User: The target is an acyl-CoA thioester hydrolase from Streptomyces: MHYDDLDAMGMLHNARYPVLVERAISDFWSRYGVTMRDGRPSHPDGAIAVREMSVSYLSPVRESGAVEIRIWVERLGNTSATYRFAVVSLDGHTVHAEGHRVVIKIDLADGRPSPWSPQYTAVVEKELTGRSSAPPDEA

The starting binder is an antibody Fv: VH: EVTLKESGPALVKPTQTLTLTCTFSGFSLDTAGFAVGWIRQPPGKALEWLANIDDDDEKYYNPSLKNRLTISKDTSKNQVVLTMTNMDPVDTATYYCARADAFGINVWGQGTMVTVSS VL: DIQMTQSPSSLSASVGDRVTITCLASEDIGHRLAWYQQKPGKAPKLLIYAADLLESGVPSRFSGSGSGTDYTLTISSLQPEDFATYYCQQQDEYPYTFGGGTKVEIK

Predicted complex (target, then binder):
């Protein structure tokens, strides 16, 4: 529970949702050792740029409390990935926010888009398969 | 296609310094996210990791051999060099060059057998 | 250093048998485990990465499982070409230690 994440109305500040989503994605990949340390990735797929981020604020988080961040990949392109997310209450009854985050893999030498590795694709397909309509709701 | 080839002496005498060179093809040693290194295998025994060097020249060594190992790279020749001092007959092994990332070793050289005997 | 304890050290099995090899890490390595196959006189080759993902071109009879400290390589129906020594390696922290190996001999 983090009181510093609440605004003057006792609600989770809207600017905090993108940070929570970024943290969840980073935590997921860190289990595979795909991290960024001192500006250097542990795998070429760790070199990404964020192209787009959207958040729809559906229901406020009214008190300091734990939330669940659900992430999946809606579309995996040759050099891009569209992550979807939902910020939900621990009981699964309330969706506080949802949206998407588009990342582009880049070649750090020239800054140009670069294809994902077969390893990245395999992890996404095994662990981050797209939410069809209901999997996060089954709680 | 990425390939690695080890080169160096097949025979060294005890106390001599071993120098092994790994030459890469199809891959730049400056590519972020990869490390290049060395693994050895004594005849009939397990694999033993020796050293890695990454794209920004950070070096990592097996602590049990740290005082004997030096790894370096020459980007202009696309080569990685391992030196191992004070060779002993127990160091007789096949030495492999390898490329690795966070998921493991994805390219191996064919290996070069080094025998240490008088 | 993370110690990798691999068992059994050797086994004999018949074609068609299910073979299970285990690897125990001295501390949690969080899916950062690779399995290699090595045939006599050859360099090892990567079979499985991230504990349970097959490397391209590896037959589907090979599978990996486990988490935390306990990991397993399974060959569901042993083939004559699977006669080899198998190694695990942790990718969590330097030094990237190997298990002691498991030699699979076909009866």
């Amino acid at each position: 529970m983090h009181y510093d994440d609440l605004d003057a109305m006792g609600m989770l500040h809207n600017a905090r949702y993108p940070v929570l989503v970024e943290r969840a994605i980073s935590d997921f990949w860190s289990r595979y050792g795909v991290t960024m340390r001192d500006g250097r990735p542990s795998h070429p797929d760790g070199a990404i740029a964020v192209r787009e981020m959207s958040v729809s604020y559906l229901s406020p988080v009214r008190e300091s409390g734990a939330v669940e961040i659900r992430i999946w990949v809606e579309r995996l392109g040759n050099t891009s990935a569209t992550y979807r997310f939902a910020v939900v209450s621990l009981d699964g009854h309330t969706v506080h926010a949802e949206g998407h985050r588009v990342v582009i893999k880049i070649d750090l030498a020239d800054g140009r888009p670069s294809p994902w590795s077969p390893q990245y694709t395999a992890v996404v397909e095994k662990e981050l398969t797209g939410r069809s309509s209901a999997p996060p709701d089954e709680a | 296609e990425v390939t690695l080839k080890e080169s160096g002496p097949a025979l060294v005498k005890p106390t001599q310094t071993l120098t092994l060179t790994c030459t890469f093809s199809g891959f730049s040693l400056d590519t972020a996210g990869f490390a290049v290194g060395w693994i050895r295998q004594p005849p009939g025994k397990a694999l033993e990791w020796l050293a890695n060097i990454d794209d920004d020249d950070e070096k990592y060594y097996n602590p049990s051999l740290k005082n004997r190992l030096t790894i370096s790279k020459d980007t202009s020749k696309n080569q990685v060099v391992l030196t191992m001092t004070n060779m002993d007959p127990v160091d007789t092994a096949t030495y492999y060059c390898a490329r690795a990332d966070a998921f493991g070793i994805n390219v191996w050289g064919q290996g070069t057998m080094v025998t240490v005997s008088s | 250093d993370i110690q990798m304890t691999q068992s059994p050290s050797s086994l004999s099995a018949s074609v068609g048998d299910r073979v299970t090899i285990t690897c125990l890490a001295s501390e949690d390595i969080g899916h950062r485990l690779a399995w290699y196959q090595q045939k006599p006189g050859k360099a090892p080759k990567l079979l499985i990465y991230a504990a349970d993902l097959l490397e391209s071109g590896v037959p589907s009879r090979f599978s990996g499982s486990g988490s935390g400290t306990d990991y397993t390589l399974t060959i569901s129906s042993l083939q004559p070409e699977d006669f080899a020594t198998y190694y695990c390696q942790q990718q969590d922290e330097y030094p990237y230690t190997f298990g002691g190996g498991t030699k699979v001999e076909i009866k």

Where does it sit?

Model: It covers a helix end at Ser30 to Tyr32, the following loop through Pro44, and a helical face from Pro118 to Glu127. All structures and binding effects here are computed, not measured. H: and L: mark the binder's heavy and light chains, each numbered sequentially; target residues have no prefix.

User: What about H:Gly33 to Asp with H:Asp56 to Gly?

Model: H:Gly33 grazes Pro41 through Pro44, and H:Asp56 forms a salt bridge with Arg40. Computed binding drops sharply, leaving no reliable pose. Crowding the loop or losing the charge pair could be responsible.

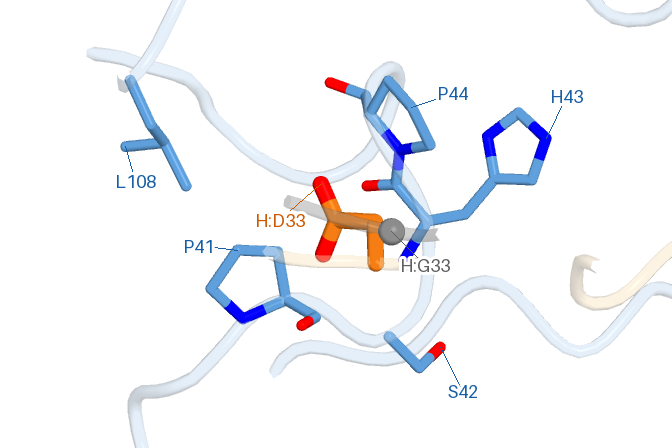
H:Gly33 to Asp beside Pro41 through Pro44, with the old side chain gray, the new orange and target residues blue. Dashes in these pictures mark polar contacts in a single prediction; a bond that most other predictions lack is treated as absent in the text.

User: And L:Glu55 to Gln?

Model: L:Glu55 only brushes Gln119. The mutant comes out ahead in the prediction and becomes the current lead. L:Gln55 also brushes Gln119, while L:Arg32 gains contact with Arg31, so removing the charge may help indirectly.

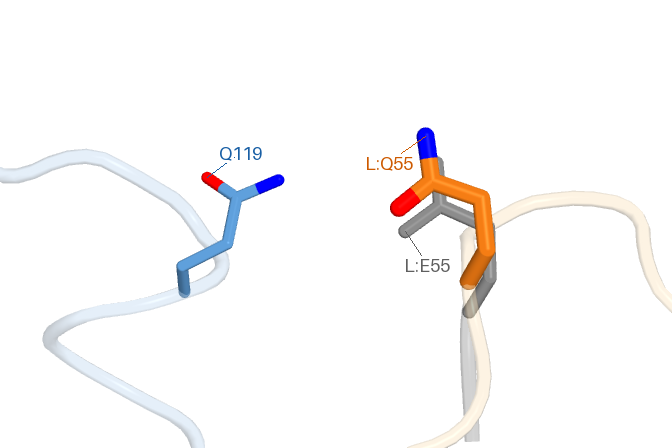
L:Glu55 to Gln near Gln119.

User: H:Asp30 to Ser with H:Ala32 to Phe?

Model: H:Asp30 makes no lasting contact, and H:Ala32 rests on Pro41. The pair is predicted to be very harmful. With no dependable pose, the cause is unclear.

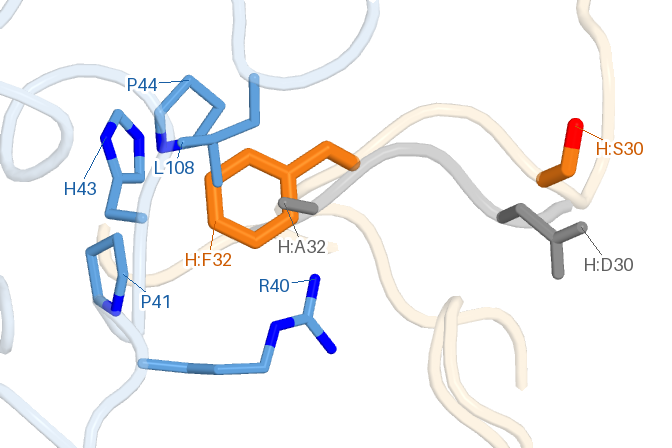
H:Ala32 to Phe and H:Asp30 to Ser, with Arg40, Pro41 and Leu108.

User: What about H:Ala32 to Phe with H:Ala102 to Val?

Model: H:Ala32 touches Pro41; H:Ala102 touches Gly33 and Ser42, with a backbone hydrogen bond to the latter. Computed binding goes up, making this the current lead. H:Phe32 spans Arg40, Pro41, His43, Pro44 and Leu108, while H:Val102 adds His43 but loses the backbone bond. Broader packing probably outweighs this and a few other lost contacts. Given the previous mutant, the ring's benefit may depend on its accompanying mutation.

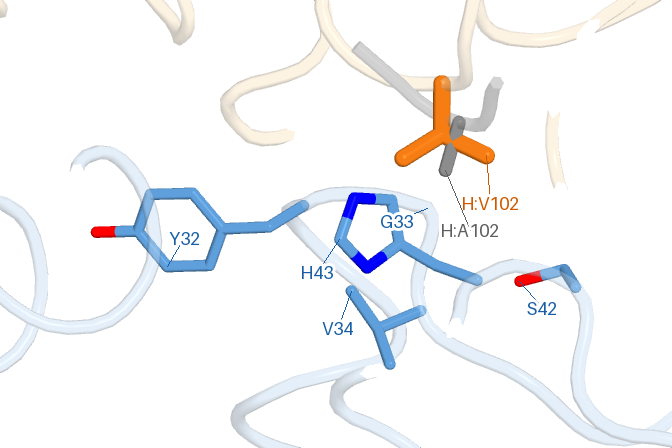
H:Ala102 to Val beside Gly33, Ser42 and His43.

User: H:Phe32 to Val with H:Val36 to Ala?

Model: H:Phe32 covers the patch around Pro41; H:Val36 has no stable target contact. This mutant falls behind in the prediction. H:Val32 keeps only Pro41 and Leu108, and the salt bridge from H:Asp56 to Arg40 disappears. Valine seems too short to replace the ring.

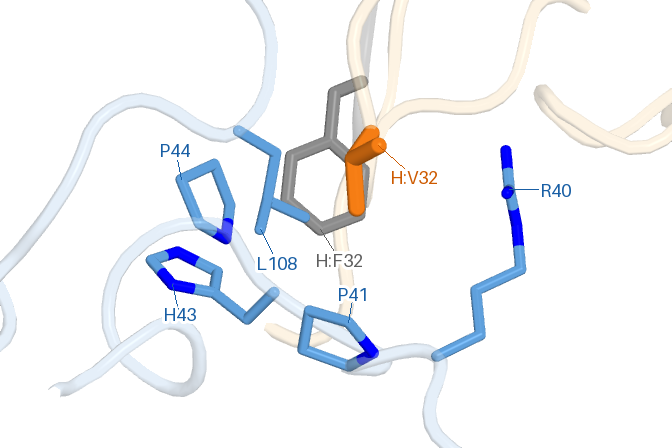
H:Phe32 to Val with Arg40, Pro41 and Leu108.

User: How does L:Asp52 to Lys fare?

Model: L:Asp52 lies against Lys126, making a backbone hydrogen bond, and sits near the similarly charged Glu127. Computed binding goes far down, and no convincing pose emerges. Lysine might suit Glu127, but repulsion from Lys126 plausibly matters more.

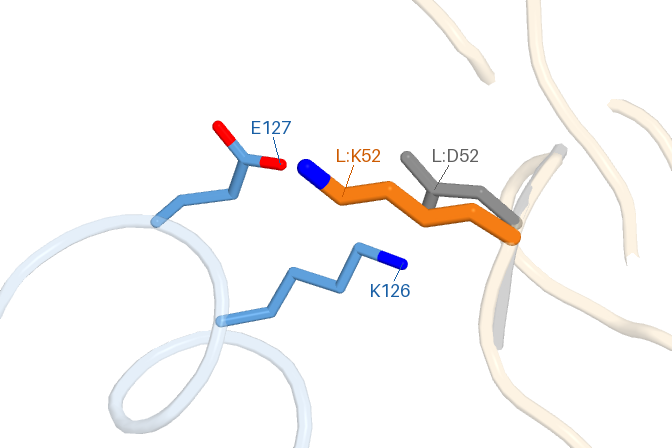
L:Asp52 to Lys laid onto the earlier pose, near Lys126 and Glu127.

User: L:His31 to Met with L:Arg32 to Leu?

Model: Both original residues touch Arg31 and Tyr32, and L:Arg32 also meets Gly33 and hydrogen-bonds to the Ser30 backbone. The mutant comes out far behind in the prediction. L:Met31 preserves the histidine's contacts, whereas L:Leu32 loses Ser30 and Arg31. The likeliest cause is that leucine's side chain cannot donate a hydrogen bond at this helix end, though neither mutation is isolated.

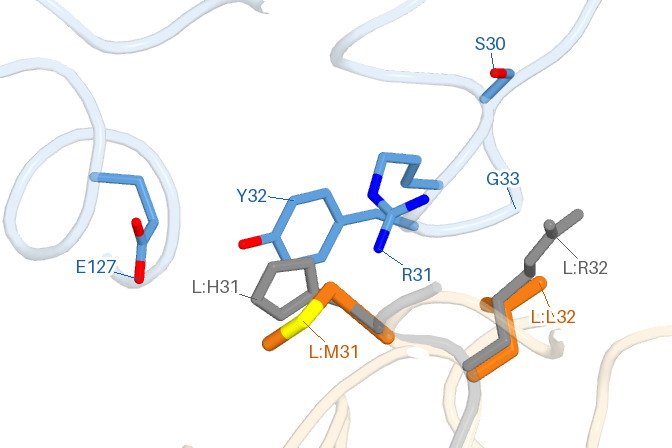
L:Arg32 to Leu and L:His31 to Met beside Ser30 through Gly33.

User: H:Asp30 to Ser with L:Tyr96 to Trp?

Model: Neither residue steadily touches the target. The pair is predicted to be harmless but no improvement, and is not kept. The replacements make no lasting contact either.

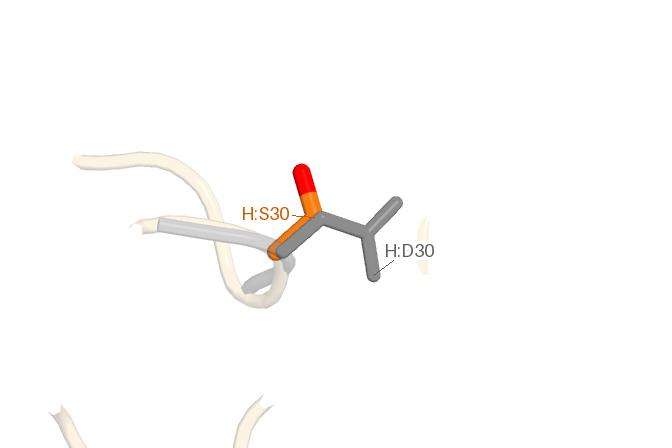
H:Asp30 to Ser, with no target residue close enough to draw.

User: What about H:Tyr60 to Val with H:Phe103 to Ser?

Model: H:Tyr60 skims Arg37, and H:Phe103 lies against His43 and Gln119. Computed binding falls steeply, with no trustworthy pose. Small, polar serine probably leaves a gap where the ring sits, although the valine may contribute.

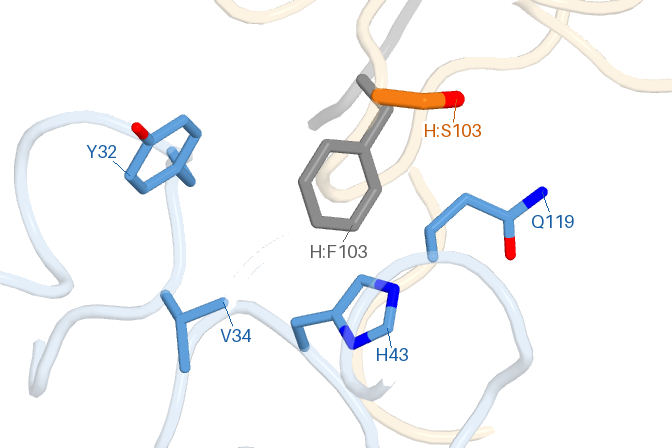
H:Phe103 to Ser with Tyr32, Val34, His43 and Gln119.

User: And H:Ser28 to Pro?

Model: H:Ser28 has no regular target partner. Computed binding is essentially unchanged, so the current lead stays. Proline also finds no partner, and the loop apparently tolerates its rigidity.

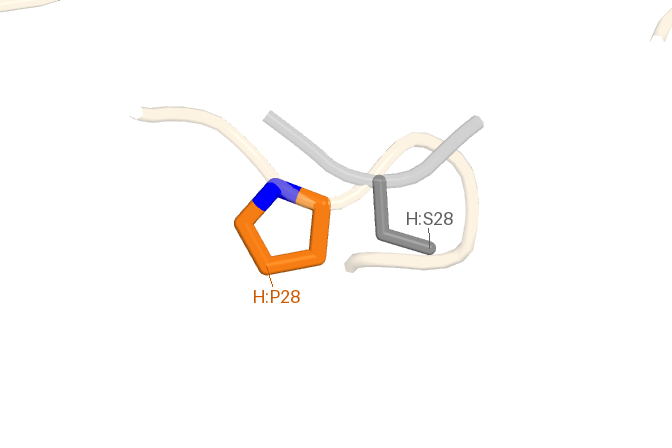
H:Ser28 to Pro, with no target residue in drawing range.

User: L:Gln91 to Leu with L:Tyr96 to Trp?

Model: Neither holds a steady target contact. The pair is predicted to be helpful and joins the current lead. The new residues still do not engage the target, but L:Ser67 gains a backbone hydrogen bond with Arg31. Repacking within the antibody might adjust its fit, though the contacts don't establish that.

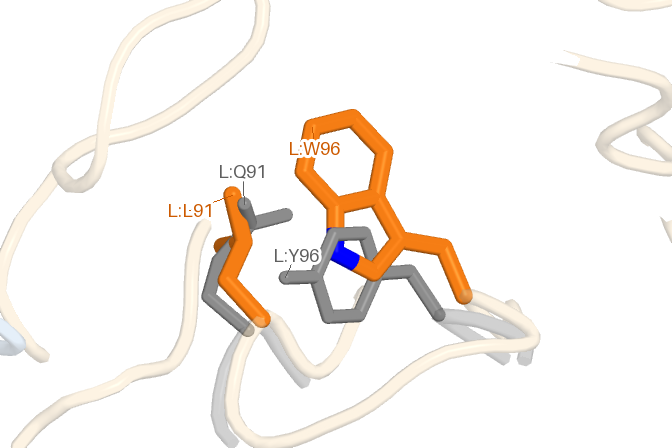
L:Gln91 to Leu and L:Tyr96 to Trp, with no target residue near enough to show.

User: What does H:Phe32 to Val do alone?

Model: The ring reaches Arg40, Pro41, His43, Pro44 and Leu108. Without it, computed binding goes down. Valine retains just Pro41 and Leu108, and the L:Ser67 bond is lost. This single mutation supports the idea that the patch rewards a broad side chain.

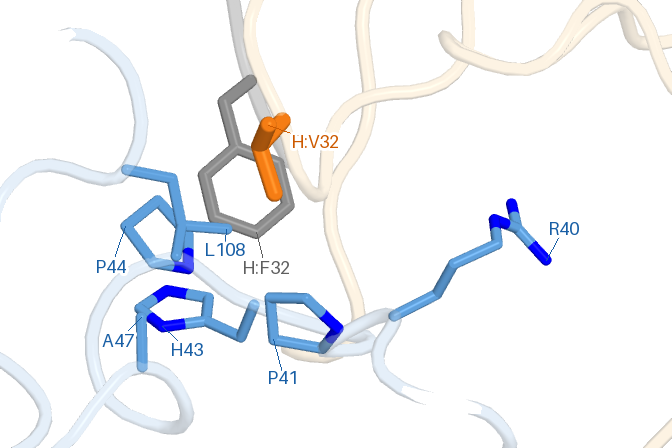
H:Phe32 to Val with Pro41, His43, Pro44 and Leu108.

User: H:Phe32 to Pro with H:Val102 to Ala?

Model: H:Phe32 covers that same patch, and H:Val102 meets Gly33, Ser42 and His43. The prediction puts this mutant far behind. Proline reaches only Pro41 and Leu108, alanine loses His43, and the hydrogen bonds from L:Asp52 and L:Ser67 vanish. Shrinking both side chains probably loosens the whole fit.

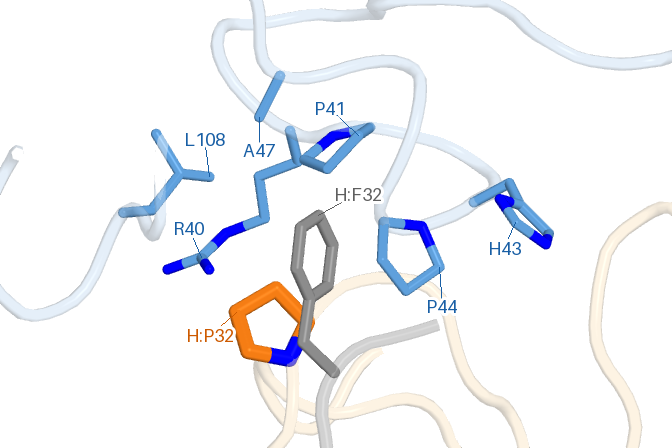
H:Phe32 to Pro with Arg40, Pro41, Pro44 and Leu108.

User: L:Gly30 to Trp with L:Ala50 to Phe?

Model: L:Gly30 lightly touches Arg31, and L:Ala50 sits against Tyr32. These mutations are predicted to be severely harmful, and no reliable pose results. There may be too little room for large rings beside this helix.

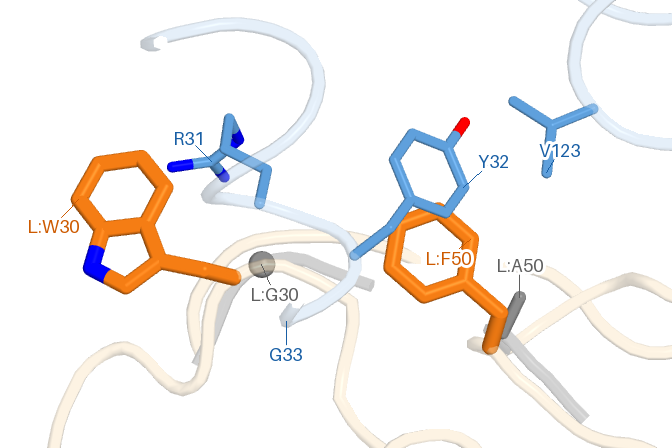
L:Gly30 to Trp and L:Ala50 to Phe laid onto the earlier pose, near Arg31, Tyr32 and Val123.

User: H:Val36 to Ala with H:Val102 to Pro?

Model: H:Val36 lacks a steady contact, while H:Val102 touches Gly33, Ser42 and His43. Computed binding goes down markedly. H:Pro102 loses Ser42, and the L:Ser67 bond disappears. Proline may distort the binder's loop, or H:Ala36 may weaken its support.

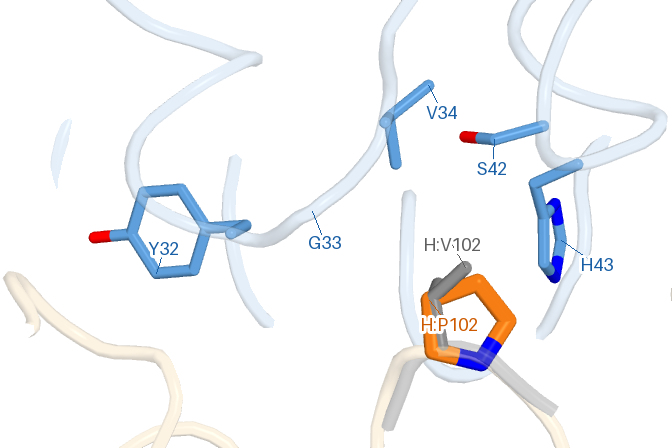
H:Val102 to Pro beside Gly33, Ser42 and His43.

User: H:Phe32 to Val with H:Asn106 to Asp?

Model: H:Phe32 spans the Pro41 patch; H:Asn106 has no consistent target partner. The mutant lands far behind in the prediction. Valine again keeps only Pro41 and Leu108. The drop exceeds that for valine alone, suggesting a cost from H:Asp106 that target contacts don't explain.

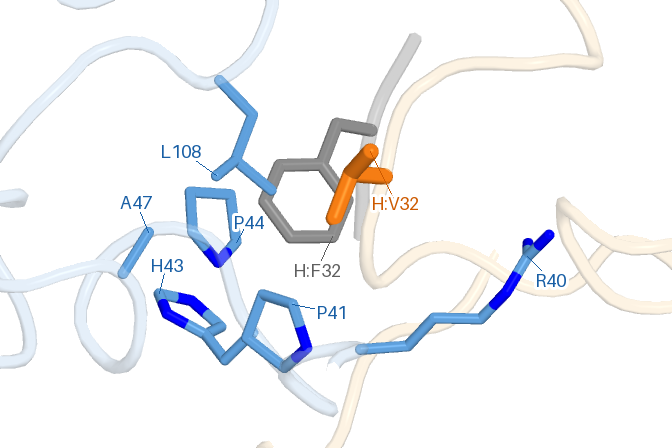
H:Phe32 to Val near Arg40, Pro41, His43 and Leu108.

User: And L:Ile29 to Leu with L:Ala50 to Leu?

Model: L:Ile29 grazes Arg31, and L:Ala50 rests on Tyr32. Computed binding is much lower. Both contacts persist, but L:Ser67 loses its bond with Arg31. Extra bulk at L:Leu50 may nudge the light chain away, though L:Leu29 could also matter.

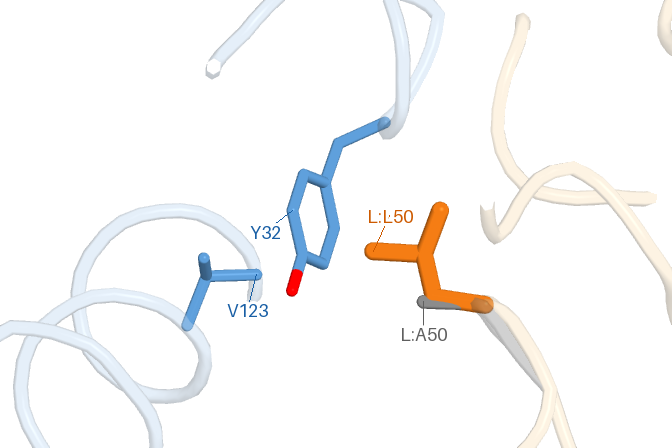
L:Ala50 to Leu with Tyr32 and Val123.

User: Which design is best overall?

Model: The current lead, which comes out far ahead of the start in the prediction. It carries H:Ala32 to Phe, H:Ala102 to Val, L:Glu55 to Gln, L:Gln91 to Leu and L:Tyr96 to Trp.

Its sequence is: VH: EVTLKESGPALVKPTQTLTLTCTFSGFSLDTFGFAVGWIRQPPGKALEWLANIDDDDEKYYNPSLKNRLTISKDTSKNQVVLTMTNMDPVDTATYYCARADVFGINVWGQGTMVTVSS VL: DIQMTQSPSSLSASVGDRVTITCLASEDIGHRLAWYQQKPGKAPKLLIYAADLLQSGVPSRFSGSGSGTDYTLTISSLQPEDFATYYCQQLDEYPWTFGGGTKVEIK

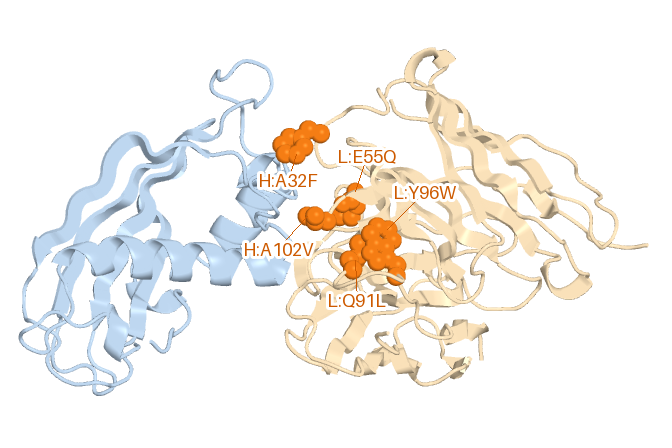
The final complex, with the target pale blue, the binder pale orange and changed side chains as orange spheres.

User: What does this target want from a binder?

Model: Along the target's loop, the predictions favor broad hydrophobic packing: aromatic H:Phe32 over Pro41, Pro44 and Leu108, branched H:Val102 against Ser42 and His43, and aromatic H:Phe103 between His43 and Gln119. Acidic H:Asp55 and H:Asp56 pair with Arg40.

At the helices, they favor a long hydrogen-bond donor, L:Arg32, reaching the Ser30 backbone, small L:Ala50 against Tyr32, and acidic L:Asp52 beside Lys126. Arg31 is held by L:Asp28, L:His31 and L:Ser67, while nonpolar L:Leu53 covers Ala122 and Val123. Away from the main contacts, they prefer neutral L:Gln55 and the pairing of L:Leu91 with L:Trp96.

They argue against shrinking H:Phe32 or placing a positive charge beside Lys126. Less certainly, because the evidence comes from paired mutations, they disfavor bulk in place of L:Ala50, proline in place of H:Val102, and giving up H:Asp56, H:Phe103 or L:Arg32.